The target is the plasmid maintenance system antidote protein.

Target sequence: MSTSPTTTPDWERSRTSNREPDRSRGNEAERRPGEYLSTPGEILKEEFLEPLHISNYRLAKAIGVSETAVGEIVNGKRRISVAMAHRLGRALGTTPEFWMNLQRDWDVFTFDAATIGDITPLVNP

Starting nanobody sequence: QLQLVESGGGLVQAGGSMRLSCAASRNFDLNNVGWHRQAPGKQRELVAKILNDKIVYADSVKGRFTISRDNTKNTVYLQMNSLKVEDTAVYYCAALNPDTARRYWGQGTQVTVSS

In silico complex, binder last:
Amino acid sequence: MSTSPTTTPDWERSRTSNREPDRSRGNEAERRPGEYLSTPGEILKEEFLEPLHISNYRLAKAIGVSETAVGEIVNGKRRISVAMAHRLGRALGTTPEFWMNLQRDWDVFTFDAATIGDITPLVNP
Amino acid sequence: QLQLVESGGGLVQAGGSMRLSCAASRNFDLNNVGWHRQAPGKQRELVAKILNDKIVYADSVKGRFTISRDNTKNTVYLQMNSLKVEDTAVYYCAALNPDTARRYWGQGTQVTVSS
Repeated sequence: MSTSPTTTPDWERSRTSNREPDRSRGNEAERRPGEYLSTPGEILKEEFLEPLHISNYRLAKAIGVSETAVGEIVNGKRRISVAMAHRLGRALGTTPEFWMNLQRDWDVFTFDAATIGDITPLVNP
Repeated sequence: QLQLVESGGGLVQAGGSMRLSCAASRNFDLNNVGWHRQAPGKQRELVAKILNDKIVYADSVKGRFTISRDNTKNTVYLQMNSLKVEDTAVYYCAALNPDTARRYWGQGTQVTVSS
């Protein structure tokens, strides 16, 4: 495998298109061998729309939303809501949970935990 | 926990054939799996993908490459025929977990096509 974080670059490329700098990469490492985190928009674009030659417009029309909403999700400017997860699931052959889990993992990963400061555990894991 | 291991790469002359394999370390839903490649100095690109009931290929490989799977062996294959020097790249297997949407990548296998 190329450890060239080329997997990492997949989501890194998408994330930096027109957003604030990604703070989540200050201490980036593979989460597990061969496992990489990608933005919800990157997964939608790279694993579904591009391979299937589906435009943002065609997807938007198929699922009954604005092209702007699809574009913003693809570009990382809009979160995937529960309603959107259901719409995407029906169109693309996934569960709604697929999209919600992806959004949850991204949100958790990108949160800058350093902003919270020190907390003494009440319960150890 | 899921690991993807590619094999079958190496040196081959233009016009030749080669078969890549990607074995999953455990039983895995192979409904969203594919092959990507990255040549030196270029972006990683999709080569072939199984997406549920659909199989898609990059235009540059249509008619020459065939993706297939053997669910009993948890293995995905890429049969590459009529190889060109332009096919030289590191080839990566990729899969999406249908429950978590995490993308898994193999470590890659080098394919070098000499003229």

Every structure and outcome described here was computed rather than measured, and remains an unverified prediction.

The short version for V56I/T100N/R102N/R103Y: predicted binding was far worse than for the starting design, which remained the current lead. Binder Arg103, in CDR3, had formed salt bridges with target Asp10, Glu46 and Glu47, while binder Arg102 had paired with target Glu35 and Asp105. Removing positive charge from this acidic surface was probably costly, but the variant could not be placed reliably, and no single replacement could be blamed.

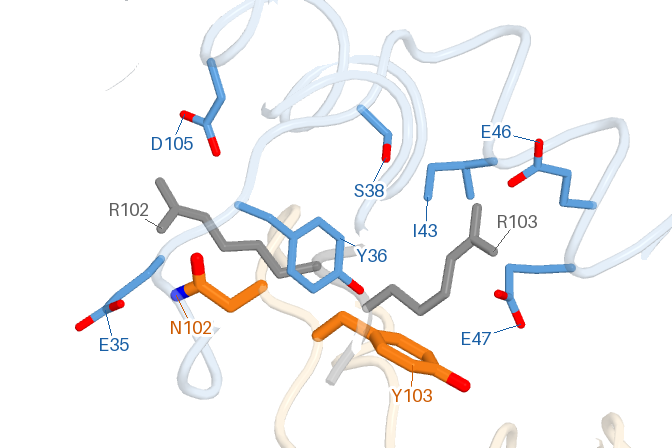
R103Y and R102N near target Glu35, Glu46, Glu47 and Asp105, with old side chains in gray, new ones in orange and target residues in blue. Only one of the repeated predictions is pictured each time, with dashes for its possible hydrogen bonds; the text follows the consensus of the predictions, so the two can differ.

The way I saw it, L96Y/R103H was a large loss for predicted binding. Binder Leu96, also in CDR3, had nestled against target Ile43, Glu47, Phe48 and Phe98. Tyrosine may have crowded this mostly hydrophobic patch, and the short, largely neutral histidine is a poor substitute for arginine in a salt bridge. No dependable complex emerged to check either idea.

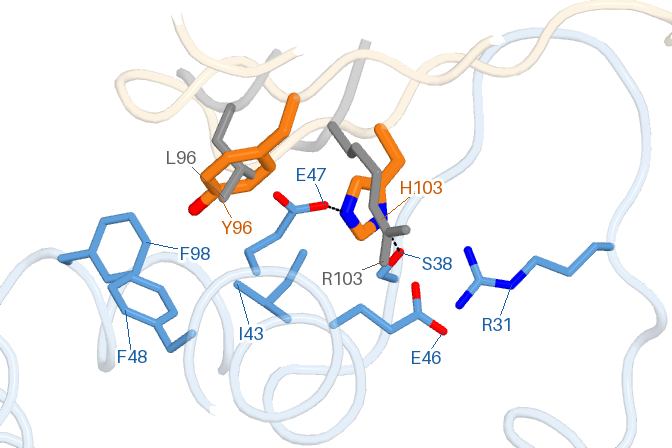
R103H and L96Y beside target Ile43, Glu46, Glu47, Phe48 and Phe98.

The T100S/R102W variant's modelled grip on the target was looser than the current lead's. Binder position 100 made only glancing contact either way. Binder Trp102 lay against target Glu35, Tyr36 and Leu37, but could not make arginine's salt bridges. The nanobody shifted, gaining backbone hydrogen bonds while its Ala101 left target Phe98. Apparently the new contacts did not repay the lost ones.

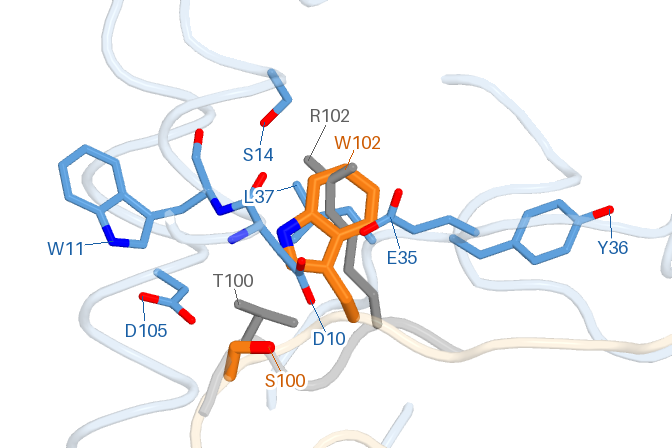
R102W and T100S near target Glu35, Tyr36, Leu37 and Asp105, with the old binder laid onto the new pose.

N97L/R103G went down as a steep predicted regression from the current lead, with no trustworthy binding mode. Binder Asn97 had only grazed target Phe98, so the likelier cause was glycine at binder position 103, which removed the side chain that reached target Glu46 and Glu47 and may also have loosened CDR3.

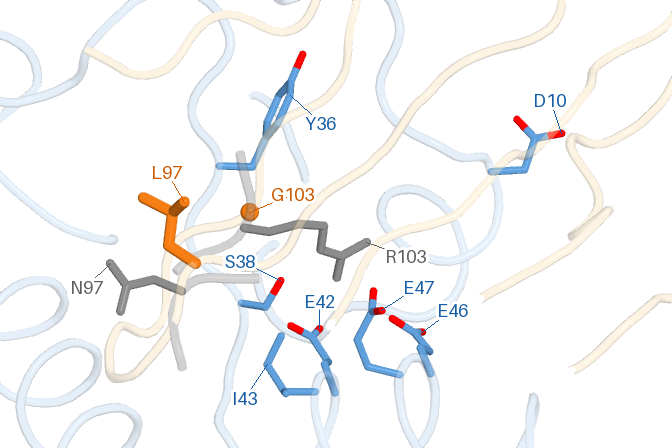
R103G and N97L with target Asp10, Ser38, Glu46 and Glu47.

In short, L51N/L96K/D99S/R103I meant far worse expected binding. Binder Leu51, in CDR2, had rested on target Phe48 and Leu52. This design put polar or charged groups where that leucine and binder Leu96 had met hydrophobic surface, and a hydrophobic group where binder Arg103 had met acids. Any of these mismatches could explain why it found no convincing position.

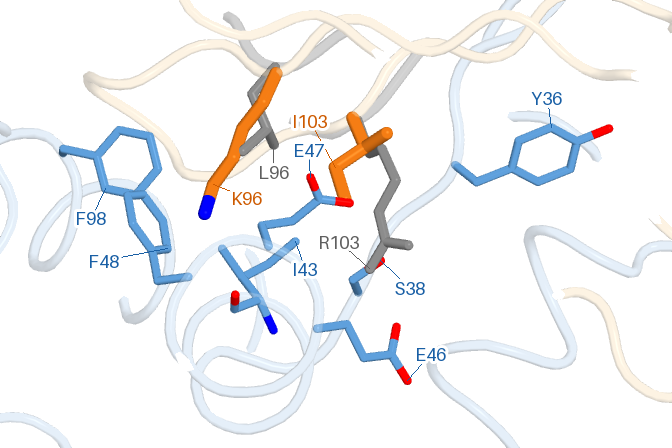
R103I and L96K laid onto the earlier design's pose, near target Ile43, Glu46, Glu47, Phe48 and Phe98.

I read L51R/L96D/R102S/Y104H as a heavy loss for predicted binding. Binder Arg103 was retained, yet the model could not settle on a complex, so that arginine alone was not enough. Charges replaced the binder leucines beside target Phe48, where shedding their water would probably be expensive. The contacts of binder Arg102 and Tyr104 with target Glu35 were also put at risk.

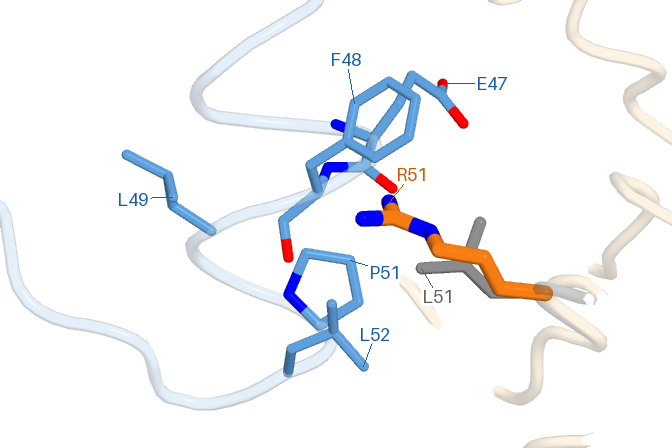
L51R laid onto the earlier design's pose, beside target Phe48, Pro51 and Leu52.

With L51T/R102K, the computed grip was far looser than before, and the nanobody's placement was uncertain. Lysine preserved the positive charge near target Glu35 and Asp105, whereas threonine offered target Phe48 and Leu52 a smaller, more polar partner. That cast suspicion on binder position 51, although neither replacement was tested alone.

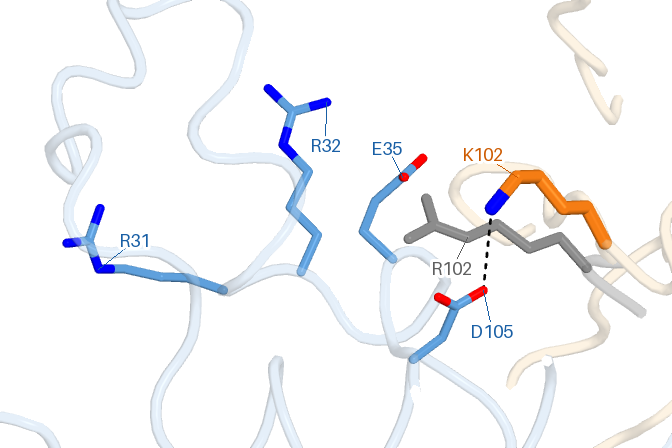
R102K among target Arg31, Arg32, Glu35 and Asp105.

The entry for L51Q/P98Y/R103K was a large predicted regression from the current lead. Binder Pro98 had merely brushed target Thr95 and Phe98, and without a reliable structure the tyrosine's effect could not be read. Glutamine brought an amide to the hydrophobic site of binder Leu51, while lysine kept the charge of binder Arg103 but lacked its broad hydrogen-bonding head. Either could have hurt.

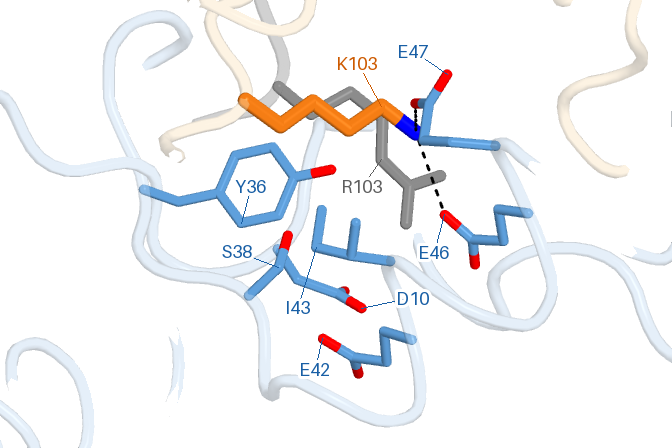
R103K with target Asp10, Ser38, Glu46 and Glu47.

The short version for N32M/V56M/R102Y: predicted binding was better, and this design became the current lead. In CDR1, binder Met32 leaned on target Phe48, which asparagine had hardly reached. In CDR2, binder Met56 kept valine's contact with target Pro51 and extended to Leu52. As the nanobody shifted, its Tyr102 met target Glu20, Pro21 and Leu37, giving up arginine's salt bridges but also escaping repulsion from target Arg31 and Arg32. Broader hydrophobic contact plausibly helped, though the credit belonged to the replacements jointly.

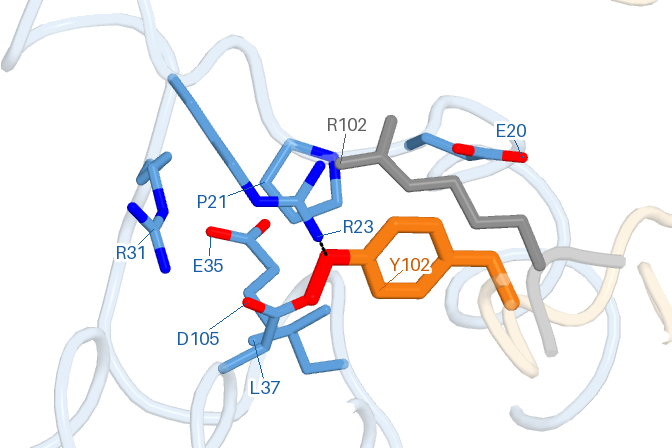
R102Y with target Glu20, Pro21, Arg31, Glu35 and Leu37.

As I saw it, L30K/L51I/P98Y/Y102R was a loss for modelled binding. Binder Ile51 added contact with target Pro51, and binder Tyr98 lay against target Phe48 and Thr94, its backbone hydrogen bonding to Thr95. Neither Lys30 nor Arg102 of the binder held on to the target. In the shifted complex, binder Lys49 left target Pro51 and binder Arg103 lost its salt bridge to target Glu46, which may have outweighed the gains.

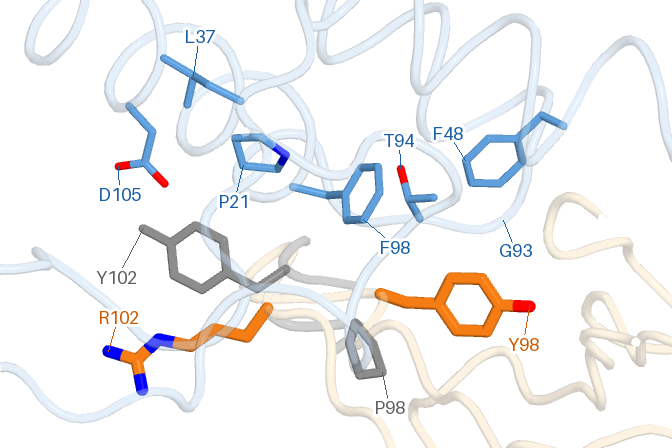
Y102R and P98Y with target Pro21, Leu37, Phe48 and Thr94.

The L96F/P98A/Y102D variant's predicted hold was much looser than the current lead's, with no credible docked arrangement. Binder Leu96 had fitted against target Glu47 and Phe98, where a rigid ring may have been too large. Aspartate at binder position 102 also swapped an aromatic contact for a negative charge near target Glu20, inviting repulsion.

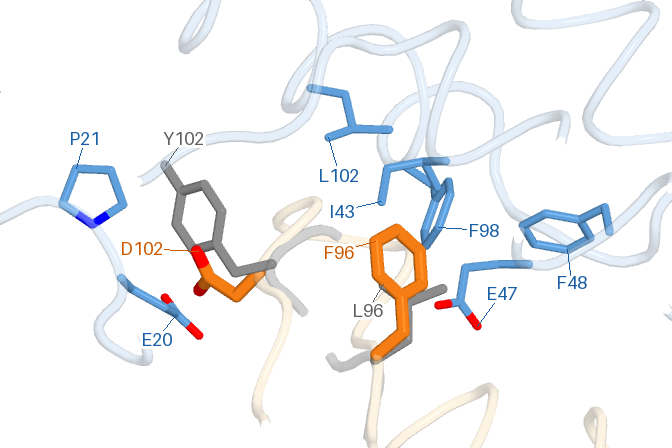
Y102D and L96F laid onto the earlier design's pose, near target Glu20, Pro21, Glu47 and Phe98.

K49W/M56E/L96M/Y104Q registered as a severe computed regression from the current lead. Tryptophan could not maintain the salt bridge from binder Lys49 to target Glu47, and glutamate put charge beside target Pro51 and Leu52. The other replacements altered side chains that had touched target Phe98, Asn18 and Glu20. With the complex poorly defined, these possible costs could not be separated.

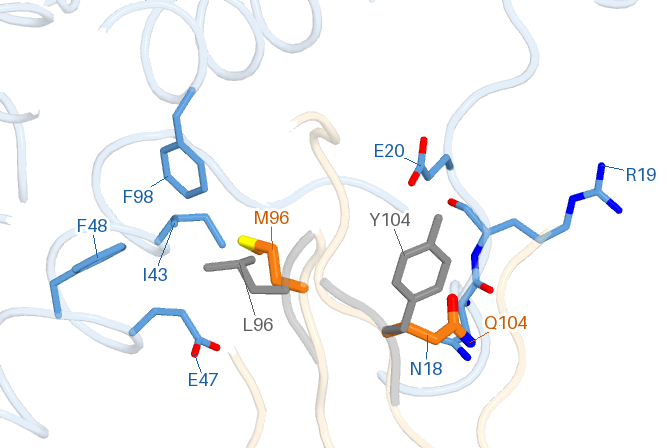
L96M and Y104Q laid onto the earlier design's pose, near target Asn18, Glu20, Glu47 and Phe98.

Put briefly, N97I/D99S/T100I/A101D gave far worse predicted binding and no clear placement. In the current lead, binder Asn97 and Thr100 hydrogen bonded to target Glu20, which isoleucine side chains cannot do. Binder Ala101 sat against target Phe98 and Leu102, probably an unwelcoming place for aspartate's charge.

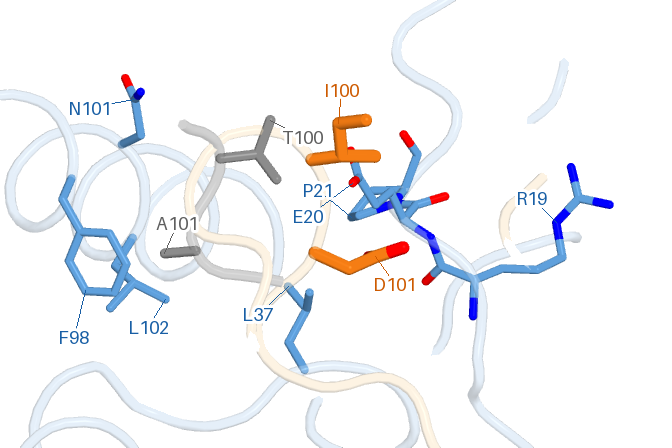
A101D and T100I laid onto the earlier design's pose, near target Glu20, Phe98 and Leu102.

To my eye, M32N/L51I/P98Y/Y102R was a gain for predicted binding, and it became the current lead, sitting differently on the target. Binder Ile51 spanned target Phe48, Pro51 and Leu52, while binder Tyr98 pressed against target Phe48, Thr94 and Phe98, supplying aromatic surface that proline lacked. Binder Asn32 and Arg102, both back to their starting identities, made little or no contact.

This design shared three replacements with L30K/L51I/P98Y/Y102R, so the opposite outcomes traced to CDR1: binder Leu30 with Asn32 did better than Lys30 with Met32. Perhaps lysine disturbed that loop, or methionine competed with the new tyrosine for target Phe48.

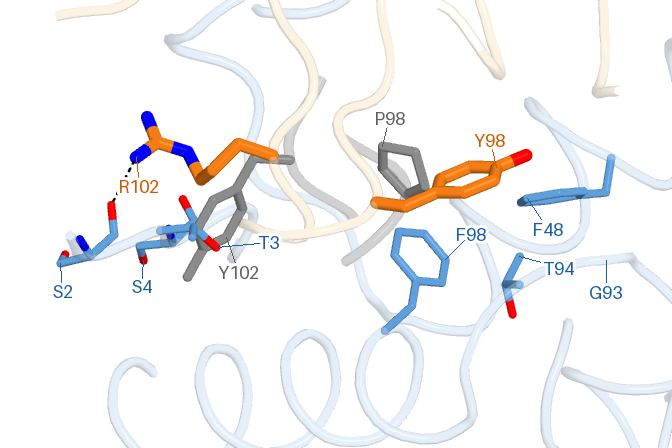
Y102R and P98Y near target Phe48, Thr94 and Phe98, with the old binder laid onto the new pose.

The M56I/A101V variant's modelled grip was tighter than before, making it the current lead. The partners stayed the same: target Pro51 and Leu52 for binder Ile56, and target Phe98, Asn101 and Leu102 for binder Val101. The nanobody shifted, and its Arg103 gained contact with target Ile43. The contacts explained little else, though the branched side chains may have fitted these hydrophobic sites more snugly.

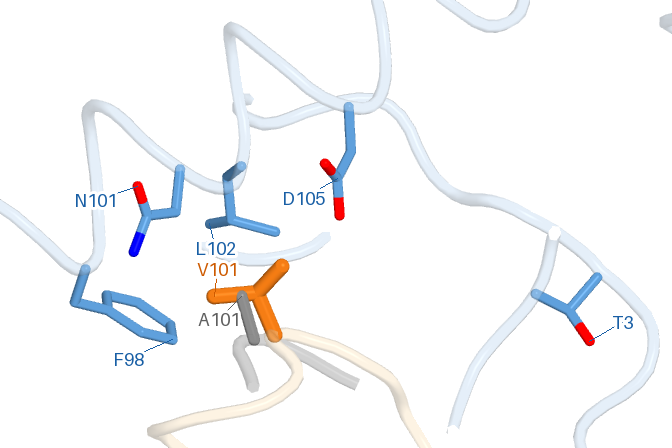
A101V beside target Phe98, Asn101 and Leu102.

The entry for I56R/V101G was a predicted regression from the current lead. Binder Arg56 still touched target Leu52 but lost Pro51, and binder Gly101, lacking a side chain, only skimmed the surface that valine had covered. New hydrogen bonds from binder Asn32 and Asp99 apparently did not make up for the lost packing.

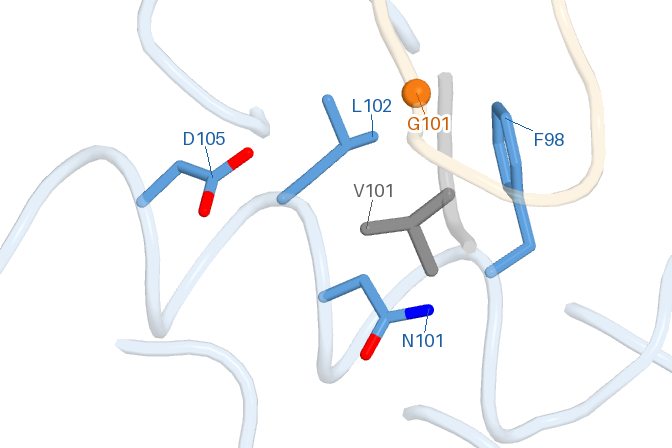
V101G with target Phe98, Asn101, Leu102 and Asp105.

The short version for N32R/I51W/I56W/V101Y: expected binding was far worse, despite new contacts. Binder Arg32 formed a salt bridge with target Glu47, which binder Trp51 also reached. Binder Trp56 spread to target Glu50 and His53, and binder Tyr101 kept valine's partners. However, binder Leu96 lost target Ile43 and Phe48, and binder Asn52 lost its hydrogen bond to the backbone of target Gly93. The added bulk probably levered the nanobody away from its central contacts.

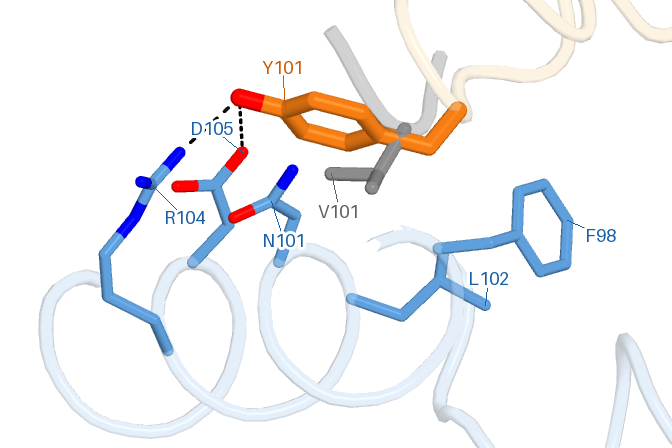
V101Y beside target Phe98, Asn101, Leu102 and Arg104.

The best design overall came from M56I/A101V. It differed from the start by L51I/V56I/P98Y/A101V and was predicted to bind far better, with a confidently modelled interface.

Final sequence: QLQLVESGGGLVQAGGSMRLSCAASRNFDLNNVGWHRQAPGKQRELVAKIINDKIIYADSVKGRFTISRDNTKNTVYLQMNSLKVEDTAVYYCAALNYDTVRRYWGQGTQVTVSS

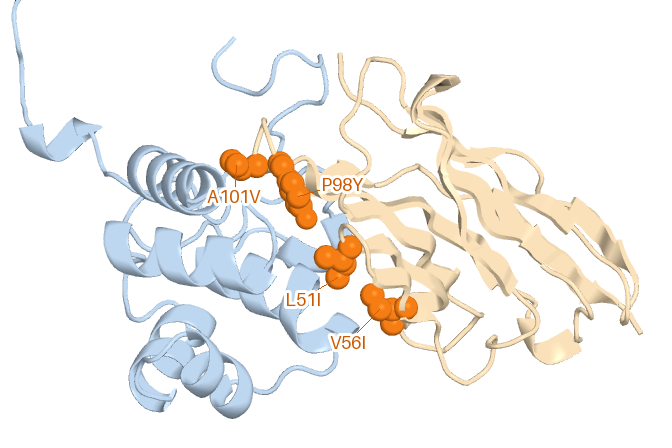
The whole final complex, with the target in pale blue, the binder in pale orange and side chains that differ from the start as orange spheres.

The predictions favored a binder that covered the target's hydrophobic helical surfaces with moderately sized, branched side chains: Ile51 and Ile56 against target Pro51 and Leu52, binder Leu96 against target Ile43, Phe48 and Phe98, and binder Val101 against target Phe98 and Leu102. An aromatic ring suited binder position 98, given a compatible CDR1. They also favored positive charge from binder Lys49 and Arg103 facing target Glu47, with the arginine reaching target Glu46 and Ser38, and a hydrogen bond from binder Asn52 to target Gly93. Binder position 102 needed no steady contact in the best design.

The predictions disfavored every design that replaced binder Leu96 or Arg103, as well as those that put polar or charged groups on the hydrophobic sites, stripped a packing side chain to glycine, or added several bulky rings at once. Because replacements always came in groups, these preferences were patterns across designs rather than isolated effects.